# Mutations in a minibinder against a Rhodobacterales ferritin-like domain-containing protein

The binder covers a largely helical surface of its target, a ferritin-like domain-containing protein from Rhodobacterales. Methionines and leucines form a nonpolar strip there, bordered by lysines and arginines.

Target sequence: MATTVGTENTAEKLIENCILLEHDAIAAYDTVIERLDSAEYKAQVSAFRDDHHAHLDALRTLAEAHGVTPPTEGDMKQMLTTGKVKLADMMGDDASILRAMSTNESDTVSAYQHASENASLPAEMAGMVETALADEKRHKAWMESHSTAD

Starting binder, 64 residues: MTKEEAIDIIADQFQYAAQQMHDGLADEPEIKKDIEEREKEGRRLAKEFGLEEGFEELERDLNN

The predicted pose of the binder on its target:
């Protein structure tokens, strides 16, 4: 099911929901890093998680500028994003974990794509949205290319 | 149904339950029935796809 994050009718709600989305993504990343066996994959996924922290930092600055108190943790969607990873871990290989995580990344790509097209997007947010969209596409592509079992 | 689709359904049913509990609605009769029906289907899928231990972990997460 595709996310509706990025389609908000106000800049404030868009910023707030992107912050929630980033928290939910980071929780899934923490789970992925914990569950992966490959040290190489852990390192790469950790670098991708750093990108999400950078997005969150940019969003917090935007929230302050727009009078939004930034959420400090994710919402109940975190149960979905981490749950997919925990269930995939039962398959016993890293490829299954990365495949589950690629579906989380597809939602993040959709959210930032929607944001980039949103009439309510503030001009000062456009740069971080462009960067975040590119980052999420790169994350998704890497996970898909490593989601087949060896 | 693929194992990926089953994983989505199981995780979604836990998210649904978590959301209703957070909103204070989990004891409403129709919502409780929905939670129970979704849990039953999720458990059936977990057995079909060998995901029982993951299902049980998510049950502990939901209740903690």

The strip runs from target M76 to M91, and binder helices 1 and 3 lie against it. All structures here are models, and every statement about binding is a prediction drawn from them rather than a measurement. Each mutant is built on and compared with the reference, the best design up to that point. Mutations always refer to the binder.

## D8Q

D8, in helix 1, only grazes target L80 and K84. Computed binding goes up with glutamine, and this mutant becomes the reference. Q8 keeps those light contacts and just reaches target T103, while binder A11 loses its packing against target G83. These small shifts do not clearly explain the gain.

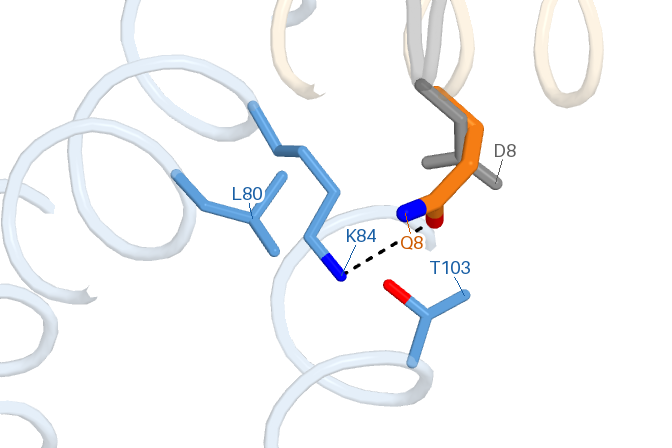
D8Q beside target L80, K84 and T103, with the old side chain gray, the new one orange and target residues blue. The close-ups each come from a single predicted structure, whose polar contacts are dashed; the text counts only contacts that most of the models share.

## E4D/Q15Y/R38K

E4 forms a salt bridge with target R99, Q15 rests on target L80, and R38 in helix 2 has no lasting target contact. The set is expected to help and is carried forward. D4 keeps the bridge, K38 stays off the interface, and Y15 spreads across target M76, K77 and L80. The ring plausibly buries more nonpolar surface, although its contribution is not isolated.

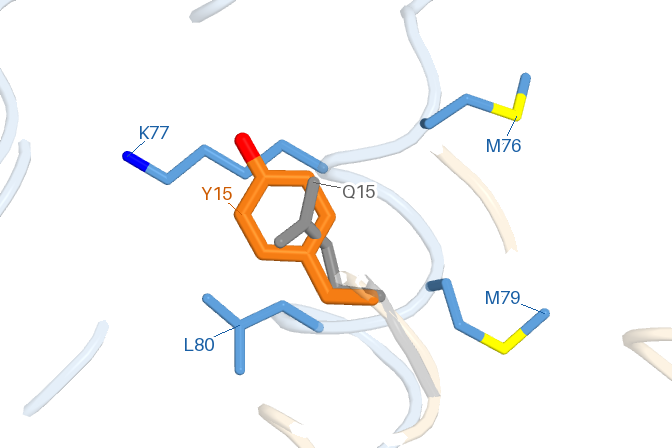
Q15Y with target M76, K77, M79 and L80.

## K3M/A11D/E53I

K3, A11 and E53 lie against target M91, K84 and M90, respectively. Computed binding drops sharply, and the mutant cannot be placed on the target with confidence. A carboxylate in the tight space at position 11 is one possible cause.

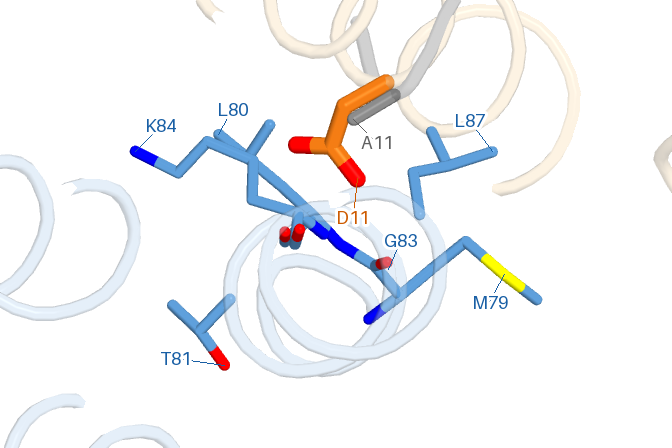
A11D laid onto the reference pose, amid target M79, L80, G83, K84 and L87.

## D61P

D61, in helix 3, contacts target M79 and forms a salt bridge with target K86. Proline is expected to hurt badly. No reliable bound arrangement emerges. Proline removes the charge and lacks the backbone NH used in helical hydrogen bonds, so it may disturb both the bridge and the helix.

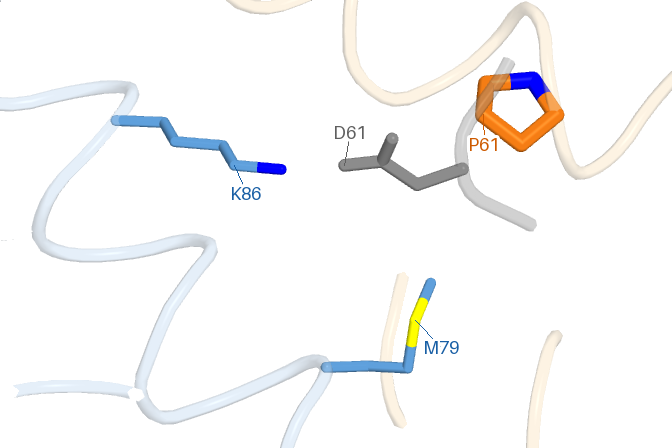
D61P near target M79 and K86.

## D12K/F49Y/E53K

D12 brushes target L80, F49 in helix 2 makes no persistent target contact, and E53 leans on target M90. Computed binding rises, making this the new reference. K12 lightly touches target M1 and L80, Y49 remains off the interface, and K53 only skims target M90. Elsewhere, binder Q8 now packs against target K84 and hydrogen-bonds to T103. The benefit may be indirect and cannot be assigned to one mutation.

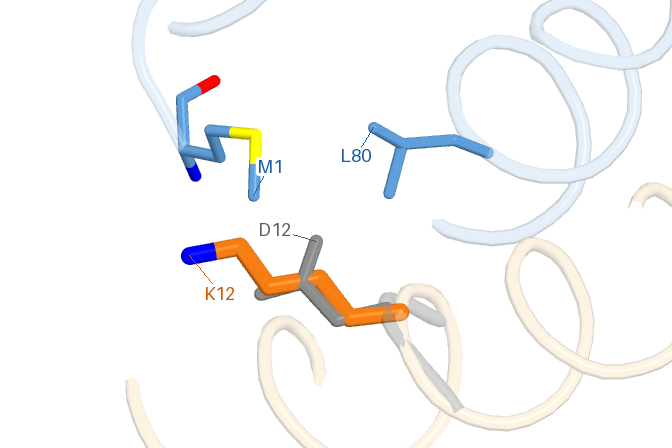
D12K with target M1 and L80.

## A18R

A18, in helix 1, sits against target M79. With arginine, computed binding goes far down. R18 contacts target M76 instead, suggesting that a long, charged side chain is a poor fit for the nonpolar spot that accommodates a methyl group.

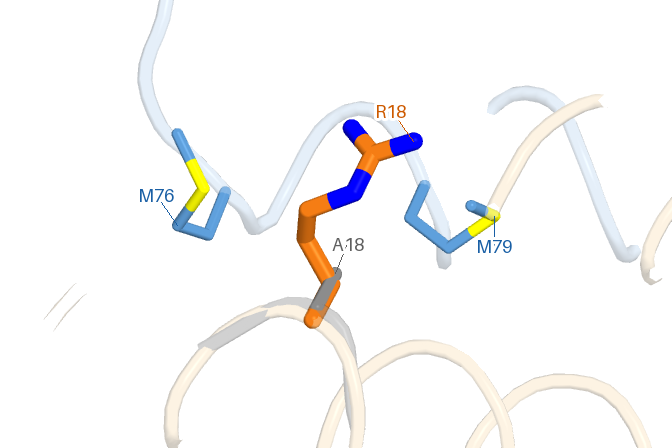
A18R beside target M76 and M79.

## K12Y/H22Q/D61H

K12 grazes target M1 and L80, H22 meets target M76, and D61 engages target M79 and K86. A large loss of binding is predicted. The new residues keep similar contacts, except that H61 makes no salt bridge to K86. Binder A11 gains target G83, while A18 loses target M79. The missing charge pair is a likely contributor.

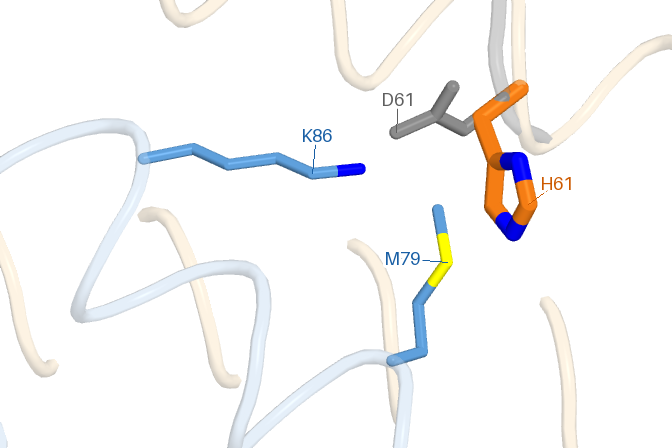
D61H with target M79 and K86.

## K3I/K12R/E57Y

K3 rests on target M91, K12 lies at the rim by target M1 and L80, and E57 forms salt bridges with target R35 and K86. Computed binding goes down. I3 retains M91 and R12 settles onto L80, but Y57 has no stable partner. Removing the acid from this basic patch probably outweighs any added packing.

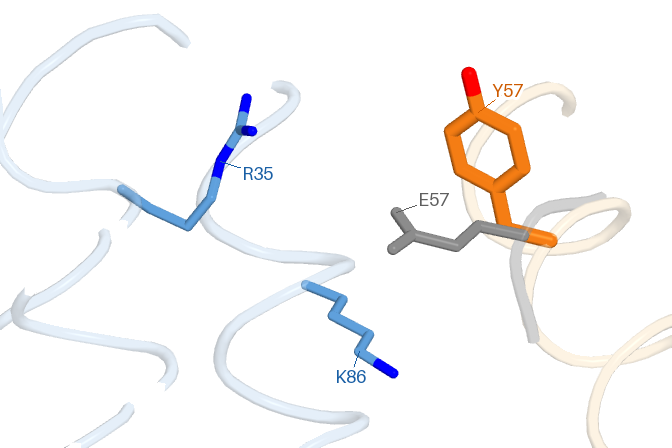
E57Y near target R35 and K86.

## Q8D

Q8 packs against target K84 and hydrogen-bonds to T103. Restoring the starting aspartate leaves computed binding about the same, and the reference keeps Q8. D8 makes only glancing contact with K84. The hydrogen bond thus seems dispensable here, and the earlier advantage of glutamine may depend on the surrounding sequence.

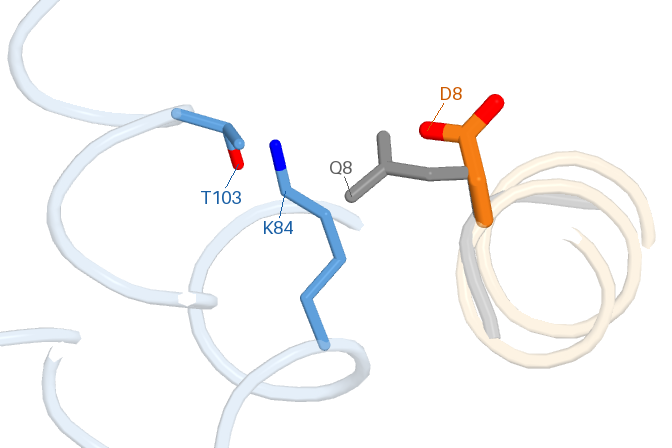
Q8D beside target K84 and T103.

## D4E/Y15S/H22K

D4 pairs with target R99, Y15 covers target M76, K77 and L80, and H22 also touches M76. The combination is expected to hurt greatly. E4 and K22 keep their partners. S15 contacts L80 and hydrogen-bonds to the M76 backbone, which probably cannot replace the ring's broad coverage. Neighboring binder contacts also shift: A11 and K12 gain packing, while Q8 and A18 lose it.

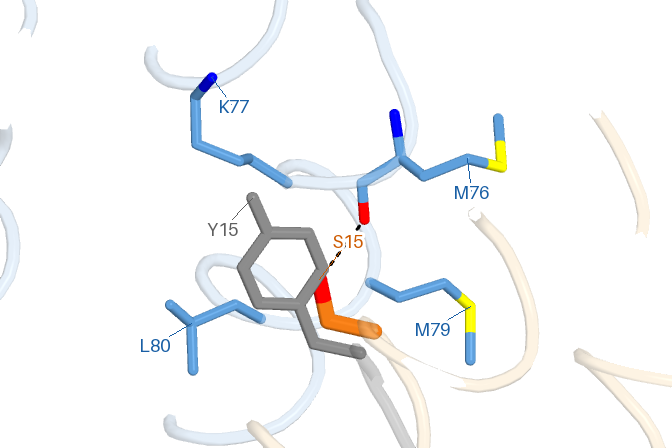
Y15S with target M76, K77, M79 and L80.

## F55I

F55, in helix 3, has marginal contact with target L87. Isoleucine lowers computed binding. I55 touches L87 just as lightly, so the contacts offer no explanation, though altered packing within the binder is possible.

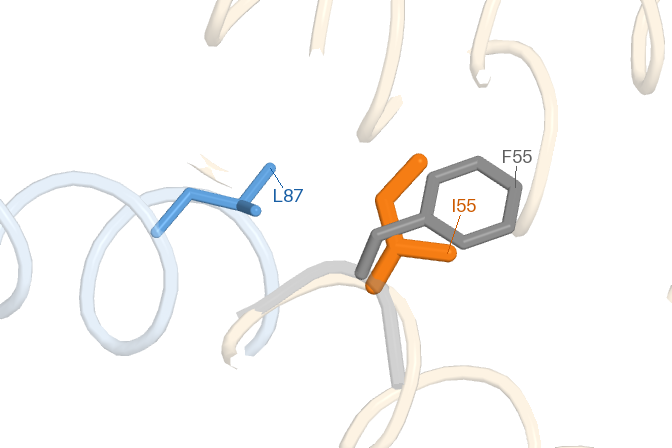
F55I next to target L87.

## Q8S/I10M/L58E

Q8 meets target K84 and T103, I10 lies on target L87, and L58 nestles among target G83, K86 and L87. Computed binding falls steeply, and the position of the binder becomes uncertain. Burying a charge in place of L58 is a plausible cause, though the other mutations may contribute.

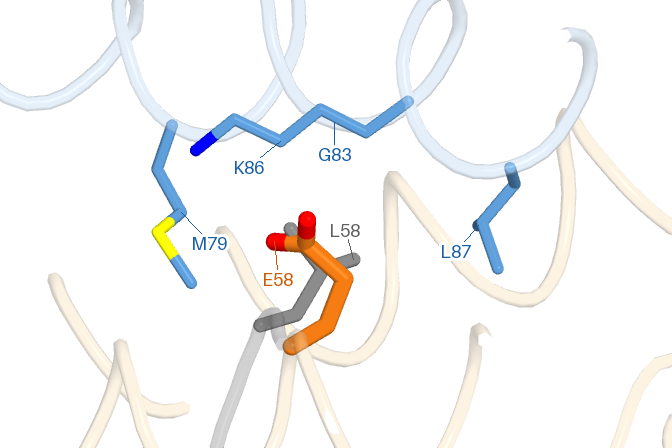
L58E with target M79, G83, K86 and L87.

## K12R/Y15G/A18R

K12 skims target M1 and L80, Y15 spans target M76, K77 and L80, and A18 abuts target M79. Predicted binding is much weaker. R12 grazes L80, G15 scarcely reaches M79 and L80, and R18 lies on M76 and M79. Binder Q8 gains a hydrogen bond to target K84. Glycine removes the ring and may loosen the helix, probably compounding A18R, which is unfavorable alone.

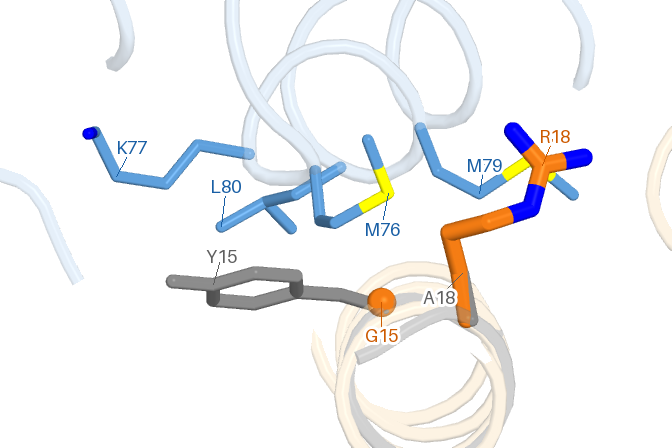
Y15G and A18R beside target M76, K77, M79 and L80.

## Q8M/I10L/F14L

Q8 contacts target K84 and T103, while I10 and F14 press on target L87 and M79, respectively. These mutations send computed binding far down. M8 packs against both former partners, but L10 and L14 hardly reach theirs. Binder A18 and E57 also lose packing. Side-chain shape appears to matter here as well as hydrophobicity.

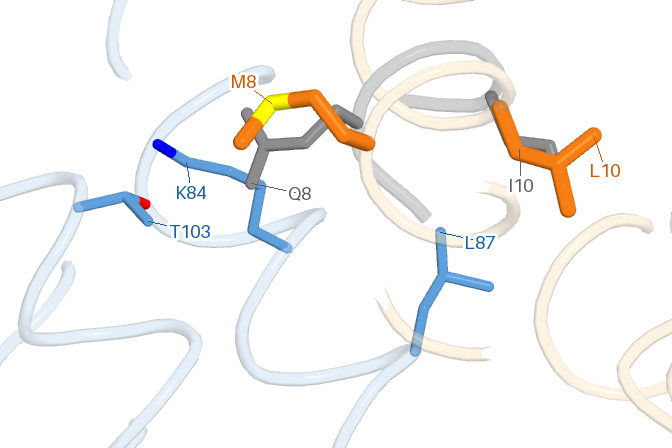
Q8M and I10L with target K84, L87 and T103.

## D4F/Y15F/L62W

D4 bridges to target R99, Y15 lies over target M76, K77 and L80, and L62 touches target M79. The set is expected to hurt severely. F4 contacts target R99 and A100 without a salt bridge, F15 keeps the tyrosine's partners and adds target M1, and W62 stays on M79. Binder Q8 and A18 lose contacts. The lost charge pair may matter, as may the missing hydroxyl or the added bulk.

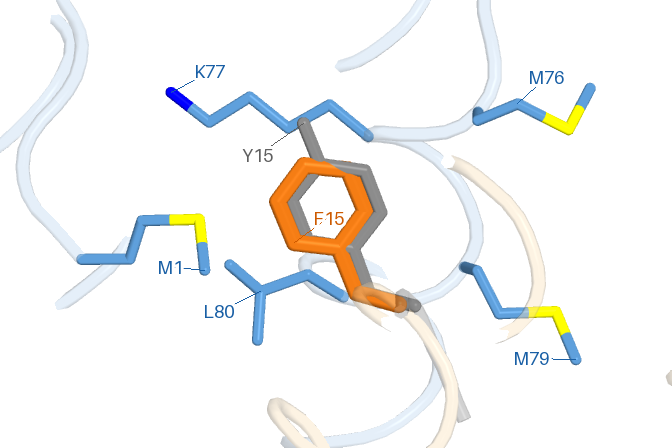
Y15F amid target M1, M76, K77, M79 and L80.

## I10V/A11G/L58I

I10 contacts target L87, A11 meets target K84, and L58 fits against target G83, K86 and L87. Computed binding goes down by a wide margin. V10 and I58 keep their partners, whereas G11 only brushes target L80 and L87. Binder F14 loses target M79, and L51 gains target L87. A looser fit and a more flexible helix 1 could be responsible.

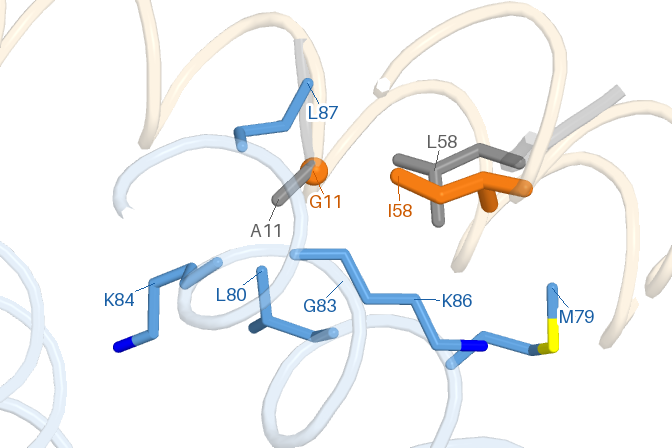
L58I and A11G with target M79, L80, G83, K84, K86 and L87.

## K3I/F14L/G54F

K3 and F14 rest on target M91 and M79, respectively, and G54 lies just within reach of target L87 and M90. A steep decline in binding is predicted, with no dependable model of the complex. A ring at position 54 may hold the helices apart, and F14L may weaken packing further.

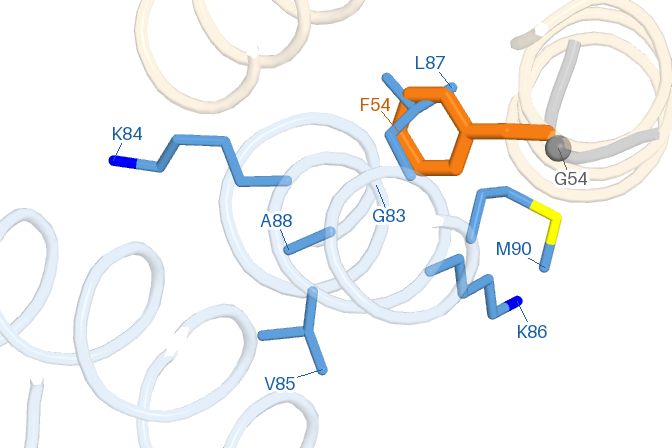
G54F laid onto the reference pose, near target G83, K86, L87 and M90.

## Q8D/L58F/D61V

Q8 touches target K84 and T103, L58 sits on target G83, K86 and L87, and D61 contacts target M79 while pairing with K86. Computed binding plunges, and the binder's placement is unresolved. Since Q8D alone is neutral, crowding at position 58 and loss of the acid at 61 are the likelier causes.

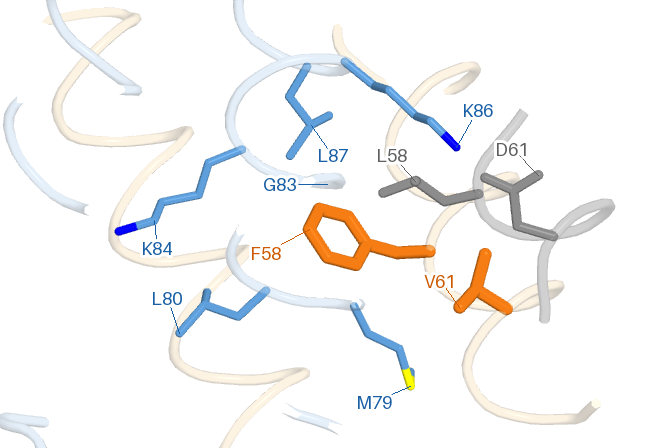
L58F and D61V with target M79, G83, K86 and L87.

## E4D/D8Q/D12K/Q15Y/R38K/F49Y/E53K

The best design combines D8Q, E4D/Q15Y/R38K and D12K/F49Y/E53K. Its computed binding is far above that of the start, and its interface is modeled with confidence.

Final sequence: MTKDEAIQIIAKQFYYAAQQMHDGLADEPEIKKDIEEKEKEGRRLAKEYGLEKGFEELERDLNN

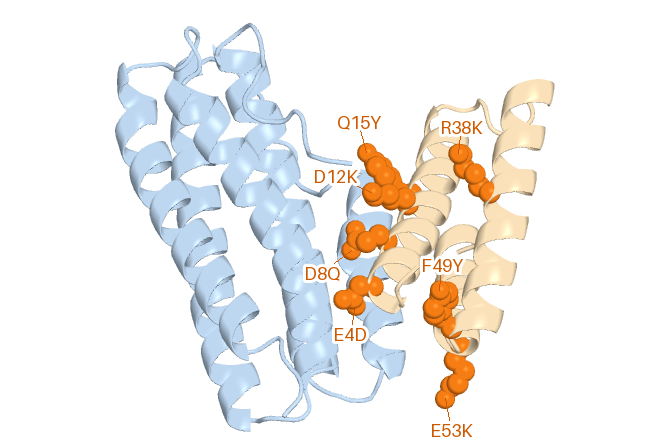
The final complex, with the target pale blue, the binder pale orange and side chains that differ from the start as orange spheres.

The predictions favor closely fitted nonpolar side chains along the target's strip: binder I7, I10 and L58 around target L87, and binder F14 and L62 on target M79. They also favor an aromatic residue at binder position 15, tyrosine in the best design, over target M76, K77 and L80. Small residues appear to suit binder positions 11, 18 and 54, and phenylalanine is preferred to isoleucine at 55.

At the borders, the favored designs pair acids with the target's bases: binder D4 with R99, E57 with R35 and K86, and D61 with K86. Position 8 accepts glutamine or aspartate in the final sequence.

The models argue against arginine at 18 and proline at 61, each tested alone. Less directly, the combined mutants argue against charge at 11 or 58, glycine at 11 or 15, bulk at 54, reshaping I10, F14 or L58, and giving up the bordering salt bridges.